Researcher: The target is a HEPN AbiU2-like domain-containing protein from Paenibacillus.

Target sequence: MSYNIDVFSRQMPVIRDFLYYYVSYKELHSLSSKAGTYQSFVDYTINAHYLQSLNYWCMVFGSDTSNPTHWKHIGLNNDDRNEIINKAKMNSTAWKEYWQKVTKFRNSYSAHRDLNYLEPVPHLDKAYDLALVYDEWIRDFISPDVLEDPLLIDLVAEYRVMTKEFIKKIENAL

Starting minibinder: SEERNEMGFTAEEQRAMDEALENPTEETLRAVAEAAIARMESGDTSIDSLDFHIDLLFVFFAALIKLNE

The two are predicted to dock like this:
């Protein structure tokens, strides 16, 4: 069985960066009540991380099928995609509804050019779960090749600790 | 129009980041914050532009921490 190694090697950093932007987005919210004179800057920071996490997710799982990192290009068939979606606790109907909501928002946001008008935004918890399921699944799919890097869920846990420490320093400086 | 360096920052942005990290003051922090807001208000929401914007935001926070040490 052959998979597209160029797609694989390019998409894994994109998925990791999605996860890191998502974690930063979630953790930065603790600054919202403490921003004082920096309130606008903190709000922009949170919104930029949300938008960037959404952009990176869409490069792999969204509507940008011409993007070389899109998961359609790695050699998956429909059964593979359905297996991944089911492991992320979605049936085909729930996936389609979620996917349409997220991609419609991302496309609409690009047209507006104003991060401060985003309310309400789609929750990215399902996008996060799908990305982690995909990471585990793809490591079996590329067999007999082996990805030596830690699981993305473990890298995310380490990143979250470092991010919390950084944010605590920001809070103390505000 | 202002040219961008290899990392995608304008000369003004790069200067603001460098000054804030080397000599963090309320003035140098404000210059970075204003550069970051100006980039956002330019309307460029491309992935690369948002990466550079987020880098400006992190430089601001790093300089803020250093100023208060």
């Amino acid at each position: 069985m052959s998979y597209n190694i160029d797609v694989f090697s390019r998409q894994m950093p994109v998925i990791r960066d999605f996860l890191y932007y998502y974690v930063s987005y979630k953790e930065l919210h603790s600054l919202s009540s403490k921003a004082g004179t920096y309130q606008s800057f903190v709000d922009y920071t949170i919104n930029a991380h949300y938008l960037q996490s959404l952009n990176y997710w869409c490069m792999v799982f969204g509507s940008d099928t011409s993007n070389p990192t899109h998961w359609k290009h790695i050699g998956l068939n429909n059964d593979d995609r359905n297996e991944i979606i089911n492991k992320a606790k979605m049936n085909s109907t729930a996936w389609k509804e979620y996917w349409q909501k997220v991609t419609k928002f991302r496309n609409s946001y690009s047209a507006h050019r104003d991060l401060n008008y985003l309310e309400p935004v789609p929750h990215l918890d399902k996008a996060y779960d799908l990305a982690l399921v995909y990471d585990e699944w793809i490591r079996d799919f590329i067999s007999p090749d082996v990805l030596e890097d830690p699981l993305l869920i473990d890298l995310v846990a380490e990143y979250r600790v470092m991010t919390k420490e950084f944010i605590k320093k920001i809070e103390n400086a505000l | 129009s202002e040219e961008r360096n290899e990392m995608g920052f304008t000369a003004e942005e790069q200067r603001a980041m460098d000054e804030a990290l080397e000599n963090p003051t309320e003035e140098t922090l404000r210059a970075v914050a204003e550069a970051a807001i100006a980039r956002m208000e330019s309307g460029d929401t491309s992935i690369d532009s948002l990466d550079f914007h987020i880098d400006l935001l992190f430089v601001f926070f790093a300089a803020l921490i250093k100023l208060n040490e």

Modeller: All structures and binding changes here are computed predictions, not measurements.

Researcher: In the binder's third helix, Asp51 hydrogen-bonds to target Tyr21, Gln52 and Tyr56, while Ile54 packs against target Tyr21, Ala48, His49 and Gln52. Is mutating aspartate 51 to leucine and isoleucine 54 to threonine likely to strengthen binding?

Modeller: No, it probably weakens it greatly, so the starting design remains our reference. No reliable pose emerges. Leucine may fit poorly among those polar groups, and threonine offers less nonpolar surface.

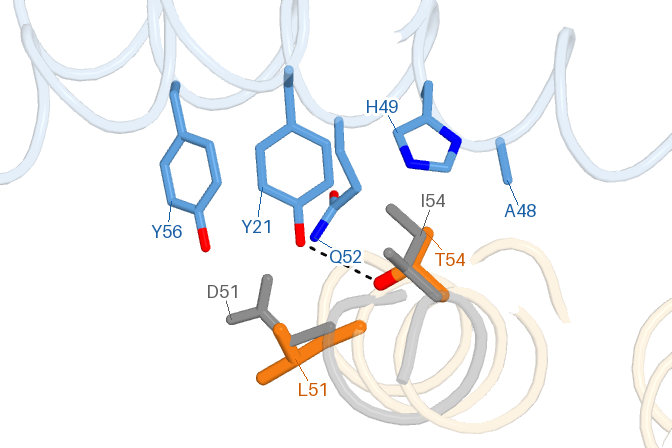
Aspartate 51 to leucine and isoleucine 54 to threonine near target Tyr21, His49 and Gln52, with old side chains gray, new ones orange and target residues blue. These views use one predicted model apiece and draw its polar contacts as dashes; the text counts only contacts that most of the models share.

Researcher: Binder Phe61 contacts target Phe41, Thr45, Phe166 and Ile170; binder Ile65 contacts target Phe166, Lys169 and Ile170. True or false: phenylalanine 61 to arginine with isoleucine 65 to tryptophan weakens predicted binding.

Modeller: True, severely. The binder cannot be placed with confidence. Burying a charge in this hydrophobic patch is probably costly, and tryptophan may crowd it.

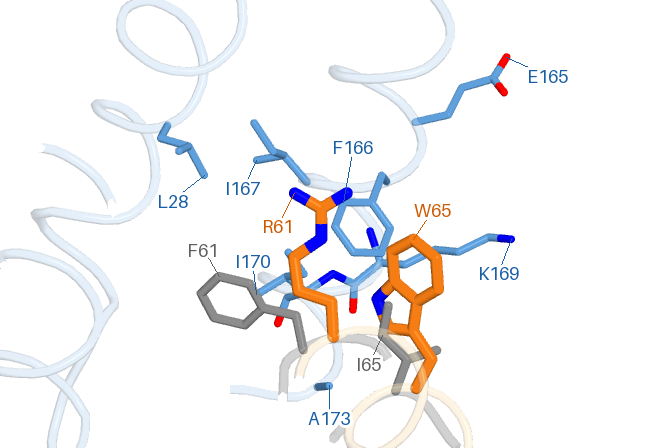
Phenylalanine 61 to arginine and isoleucine 65 to tryptophan, overlaid on the reference pose near target Phe166 and Ile170.

Researcher: Back at the binder's contacts around target Tyr21 and Gln52, what happens with aspartate 51 to valine and isoleucine 54 to valine?

Modeller: Binding probably deteriorates sharply. Val51 only grazes target Gln52 and Tyr56, while Val54 keeps target Tyr21 and His49 but loses Ala48 and Gln52. Branched valine may sit awkwardly at 51 and fall short at 54.

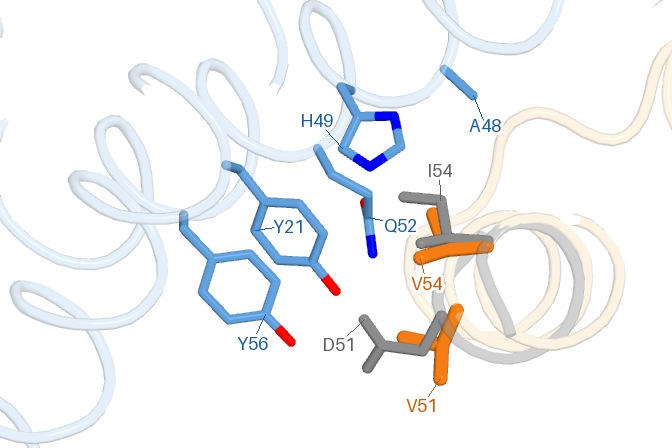
Aspartate 51 to valine and isoleucine 54 to valine near target Tyr21, Gln52 and Tyr56.

Researcher: Binder Glu41 brushes target Tyr44. Binder Ile47 hydrogen-bonds through its backbone to target Gln52 and touches Asn55, Tyr56 and Met59. Is my colleague right that glutamate 41 to arginine with isoleucine 47 to proline should bind more poorly?

Modeller: No, predicted binding is comparable, and the reference stands. Arg41 finds no lasting partner. Pro47 loses target Tyr56 but keeps the rest, plausibly because proline suits the start of a helix.

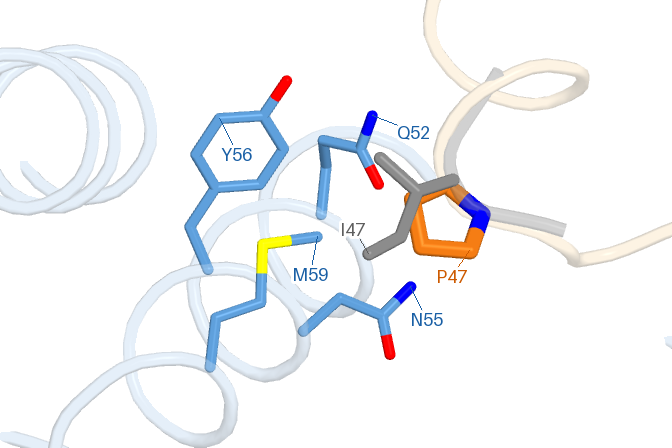
Isoleucine 47 to proline near target Gln52, Asn55 and Met59.

Researcher: Ala33, in the binder's second helix, rests on target Phe41, and binder Leu64 on target Ala173 and Leu174. Do alanine 33 to isoleucine and leucine 64 to glutamine reduce the predicted hold?

Modeller: Yes, the modelled hold is much reduced, with no trustworthy pose. Isoleucine may be too bulky there, and glutamine too polar for its nonpolar neighbours.

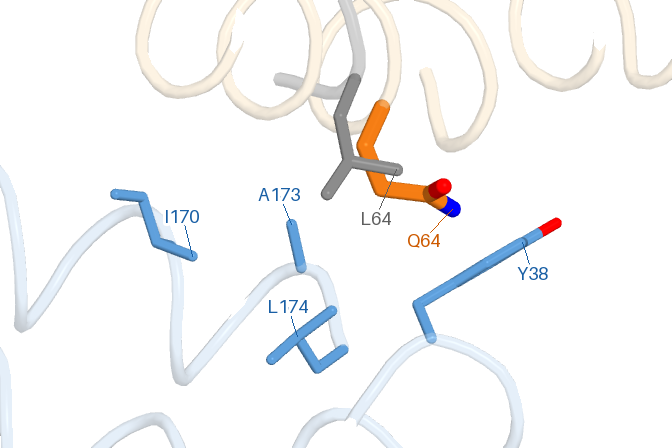
Leucine 64 to glutamine near target Ala173 and Leu174.

Researcher: Is alanine 33 to valine, against target Phe41, likely to strengthen binding together with glutamate 41 to lysine, at the edge of target Tyr44?

Modeller: No, it probably weakens it. Val33 still meets target Phe41, and Lys41 makes no stable contact. Since arginine at 41 appeared tolerable, I suspect valine's extra bulk.

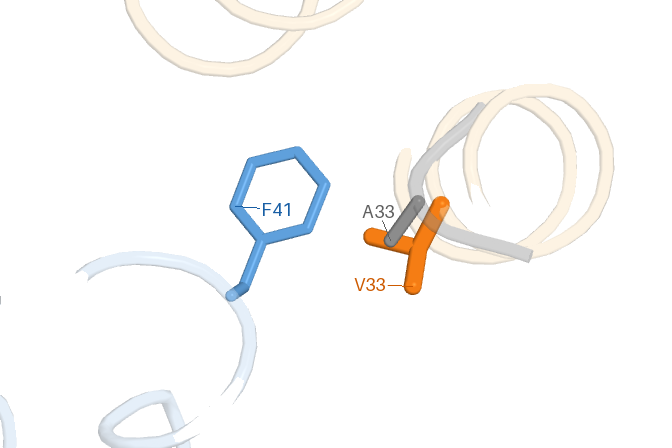
Alanine 33 to valine beside target Phe41.

Researcher: Binder Leu50 lies against target Leu51 and Gln52. True or false: leucine 50 to phenylalanine, with leucine 64 to alanine beside target Ala173 and Leu174, weakens predicted binding.

Modeller: True, by a wide margin. Phe50 keeps its contacts and adds target Tyr109, but Ala64 scarcely reaches target Ala173. Lost packing at 64 could explain it, though the ring may also crowd its site.

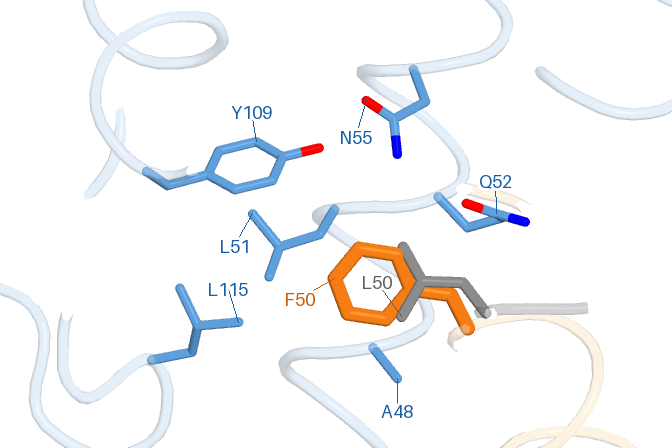
Leucine 50 to phenylalanine near target Leu51, Gln52 and Tyr109.

Researcher: Binder Ile37 packs against target Tyr44, and Phe61 fills the patch between target Phe41 and Phe166. What happens with isoleucine 37 to tyrosine and phenylalanine 61 to isoleucine?

Modeller: Binding probably deteriorates greatly. Tyr37 retains target Tyr44, but Ile61 loses target Phe41 and Thr45, and binder Ile65 loses target Ile170. Spanning this patch seems to take more than a smaller hydrophobic side chain.

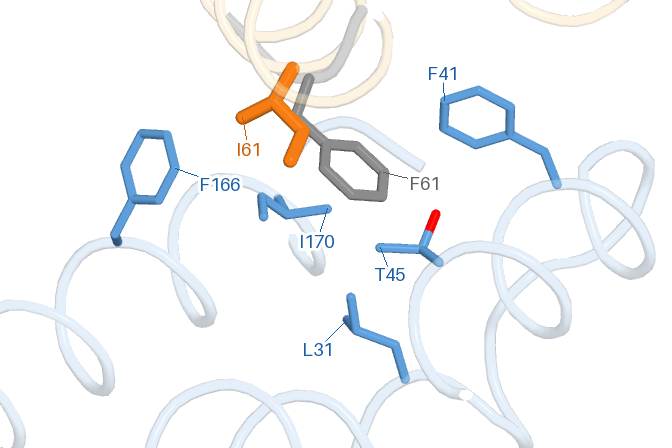
Phenylalanine 61 to isoleucine near target Phe41, Thr45, Phe166 and Ile170.

Researcher: Binder Leu29 skims target Tyr38, and Ile47 sits by target Gln52 and Met59. My colleague expects poorer binding from leucine 29 to tryptophan with isoleucine 47 to tyrosine. Do you?

Modeller: Yes, the prediction agrees. Trp29 has no persistent contact, while Tyr47 adds hydrogen bonds to target Asp64 and Arg106. However, binder Leu57 loses target Phe41 and binder Leu64 loses target Leu174, so the larger rings may shift the helix.

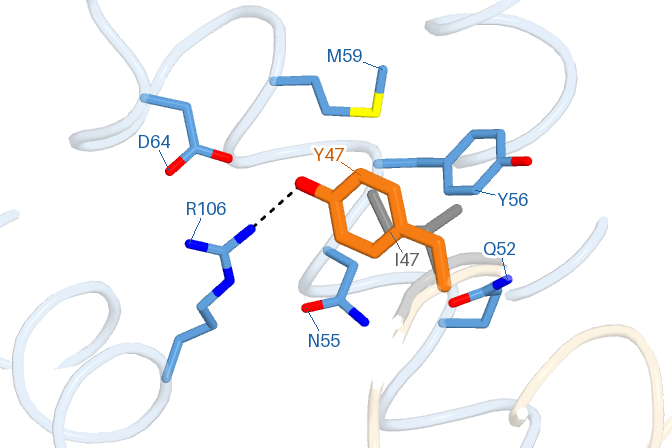
Isoleucine 47 to tyrosine near target Gln52, Asp64 and Arg106.

Researcher: Binder Phe60 meets target Tyr38 and Phe41, and binder Asn68 meets target Ala173. Do phenylalanine 60 to lysine and asparagine 68 to aspartate loosen the modelled hold?

Modeller: Yes, drastically in the prediction, leaving no dependable pose. Both put charge against nonpolar surface, and lysine presumably cannot replace ring-to-ring packing.

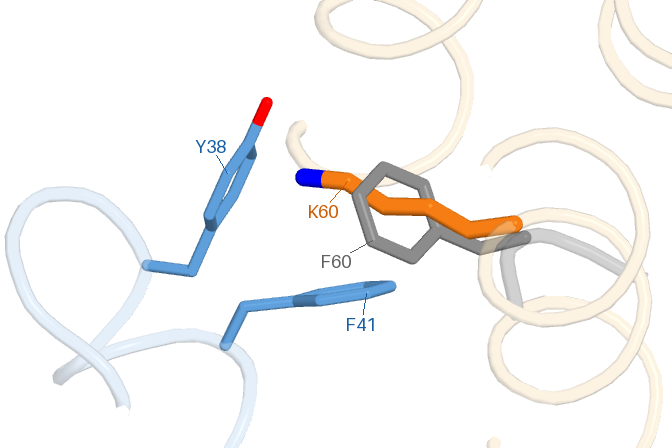
Phenylalanine 60 to lysine beside target Tyr38 and Phe41.

Researcher: Are leucine 29 to glutamine, near target Tyr38, and aspartate 51 to glutamine, among its target partners Tyr21, Gln52 and Tyr56, likely to strengthen binding?

Modeller: No, they probably weaken it greatly. Gln29 stays peripheral, and Gln51 hydrogen-bonds only to target Tyr21. Though polar, glutamine may be too long for this spot.

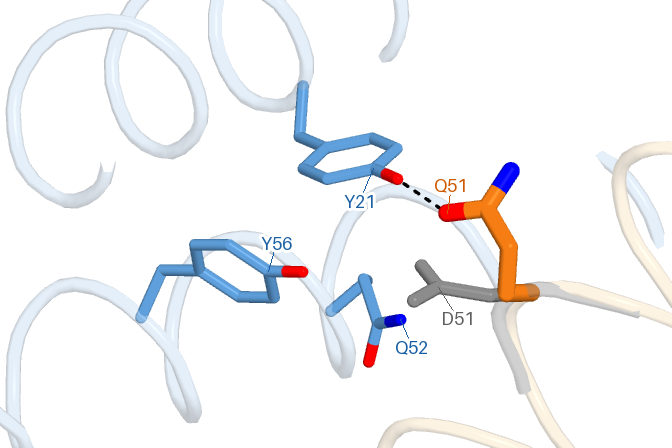
Aspartate 51 to glutamine near target Tyr21, Gln52 and Tyr56.

Researcher: True or false: leucine 29 to methionine and alanine 33 to serine, facing target Tyr38 and Phe41 respectively, weaken predicted binding.

Modeller: True, it becomes weaker. The contacts are essentially unchanged and don't explain it. Serine's hydroxyl may be unwelcome against the ring.

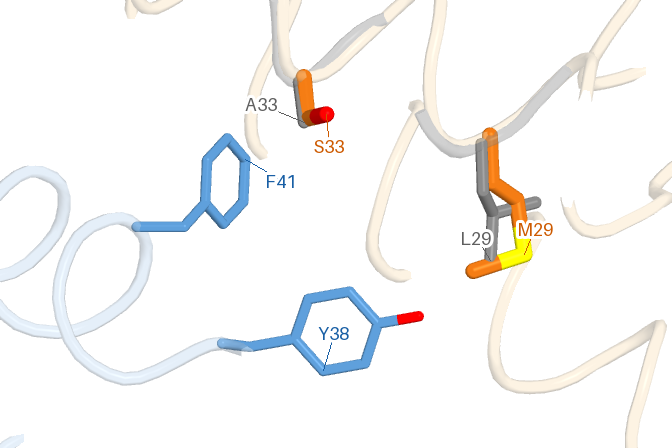
Leucine 29 to methionine and alanine 33 to serine near target Tyr38 and Phe41.

Researcher: Gly43, in a binder loop, grazes target Arg113. What happens with glycine 43 to methionine, plus leucine 64 to threonine against target Ala173 and Leu174?

Modeller: Binding probably deteriorates. Met43 reaches target His112 and Arg113, but Thr64 hardly touches its neighbours, and binder Phe58 loses target Phe166. Again, thinner packing at 64 may contribute.

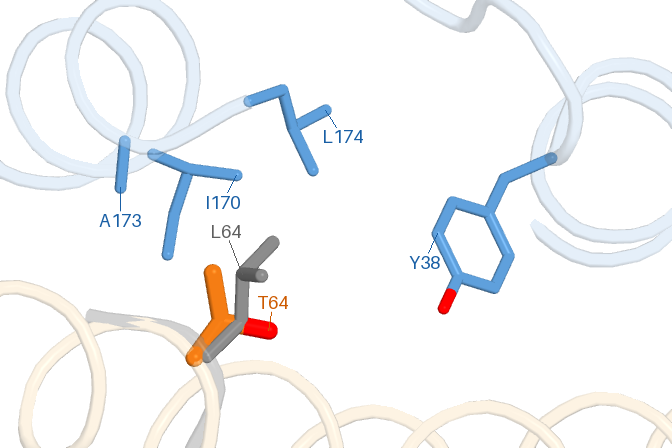
Leucine 64 to threonine near target Ala173 and Leu174.

Researcher: Binder Ile47 and Asp51 both hydrogen-bond to target Gln52. Is my colleague right to expect poorer binding from isoleucine 47 to proline with aspartate 51 to alanine?

Modeller: No, it is predicted to bind more strongly, and becomes the reference. Pro47 preserves the contacts at 47, and binder Thr45 gains a backbone hydrogen bond to target Asn55. Ala51 only brushes target Tyr21 and Gln52, so aspartate's hydrogen bonds appear dispensable. Alanine may avoid both burying a charge and the crowding of larger replacements, though neither mutation appears alone.

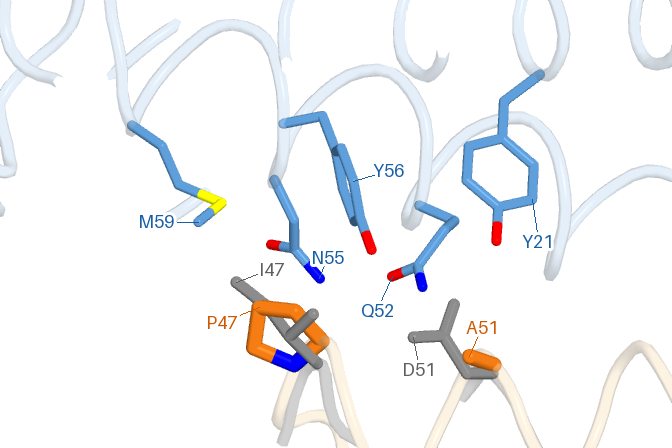
Isoleucine 47 to proline and aspartate 51 to alanine near target Tyr21, Gln52 and Asn55.

Researcher: In this reference, binder Leu57 touches target Phe41 and Thr45, and binder Phe58 touches target Phe166. Do leucine 57 to alanine and phenylalanine 58 to tyrosine reduce the predicted hold?

Modeller: No, the modelled hold becomes much firmer, so both join Pro47 and Ala51 in the reference. Each keeps its contacts. Meanwhile binder Ala33 gains target Tyr38, binder Met40 gains target Ala48, and binder Glu41 hydrogen-bonds to target Tyr44. A smaller residue at 57 may let the second helix settle closer, but tyrosine could share the credit.

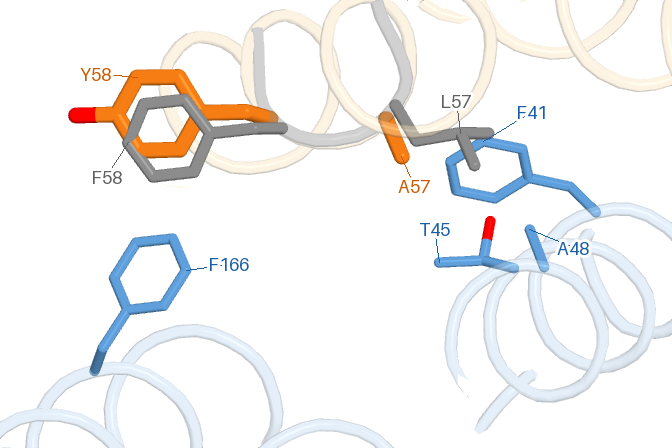
Leucine 57 to alanine and phenylalanine 58 to tyrosine near target Phe41, Thr45 and Phe166.

Researcher: Binder Phe61 now contacts target Leu28, Leu31, Phe41, Thr45, Phe166 and Ile170, while Asn68 meets target Ala173. Is phenylalanine 61 to lysine with asparagine 68 to isoleucine likely to strengthen binding?

Modeller: No, it probably weakens it severely, and no convincing pose remains. As with arginine, the likely cost is a charge in a hydrophobic pocket.

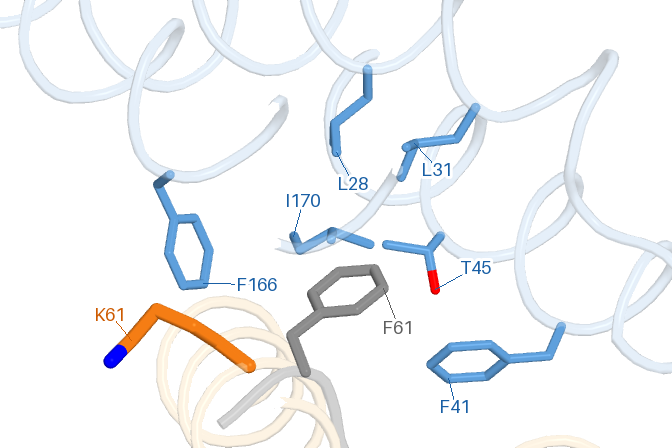
Phenylalanine 61 to lysine, overlaid on the reference pose near target Leu28, Phe41 and Phe166.

Researcher: Asp44, in the binder's loop, has no regular partner, while Leu50 touches target Ala48, Leu51 and Gln52. True or false: aspartate 44 to glutamate with leucine 50 to isoleucine weakens predicted binding.

Modeller: False; it barely shifts, and the reference stays. Glu44 remains unengaged, and Ile50 loses target Leu51 but keeps the others. Both mutations conserve the chemistry, which probably explains the tolerance.

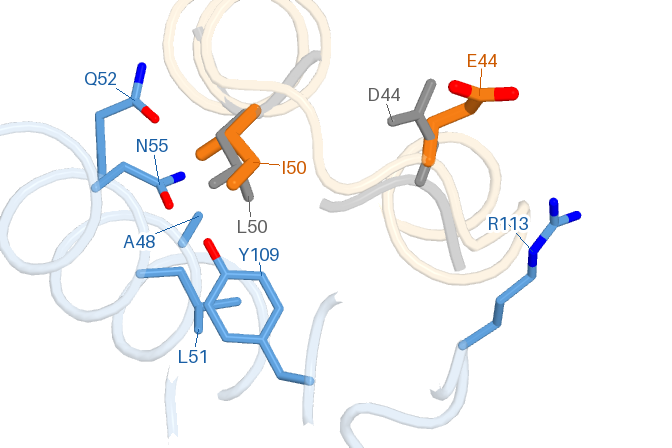
Aspartate 44 to glutamate and leucine 50 to isoleucine near target Ala48, Leu51 and Gln52.

Researcher: Which design comes out best?

Modeller: The one carrying Pro47, Ala51, Ala57 and Tyr58, with a confidently modelled interface and far stronger predicted binding than the start.

Final sequence: SEERNEMGFTAEEQRAMDEALENPTEETLRAVAEAAIARMESGDTSPDSLAFHIDLAYVFFAALIKLNE

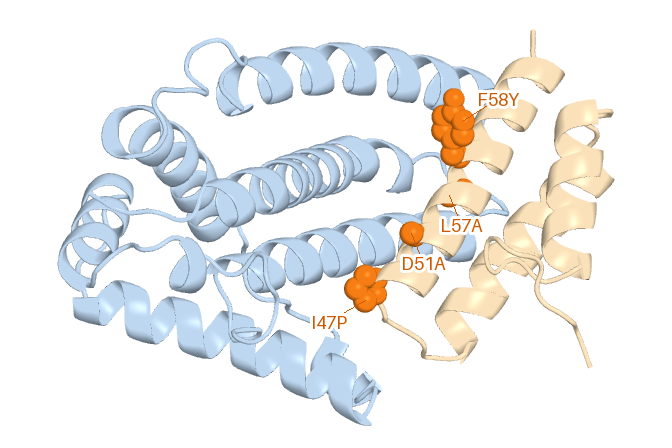
The final complex, with the target pale blue, the binder pale orange and side chains that differ from the start as orange spheres.

Researcher: What does this target want from a binder?

Modeller: The predictions favor a hydrophobic third helix: Phe61 in the pocket lined by target Phe41, Phe166 and Ile170, flanked by Phe60, Leu64 and Ile65, with Tyr58 against target Phe166. Further back, they favor Ile54 by target Tyr21 and His49, leucine or isoleucine at 50, and proline or isoleucine at 47, its backbone bonded to target Gln52. Alanine suits binder positions 33, 51 and 57, where a close fit seems to matter more than extra contacts.

They disfavor charge at binder 60 and 61, smaller or polar residues at 64, and anything larger than alanine at 33, as well as leucine, valine or glutamine at 51. Because the mutations come in pairs, each single-position preference remains an inference.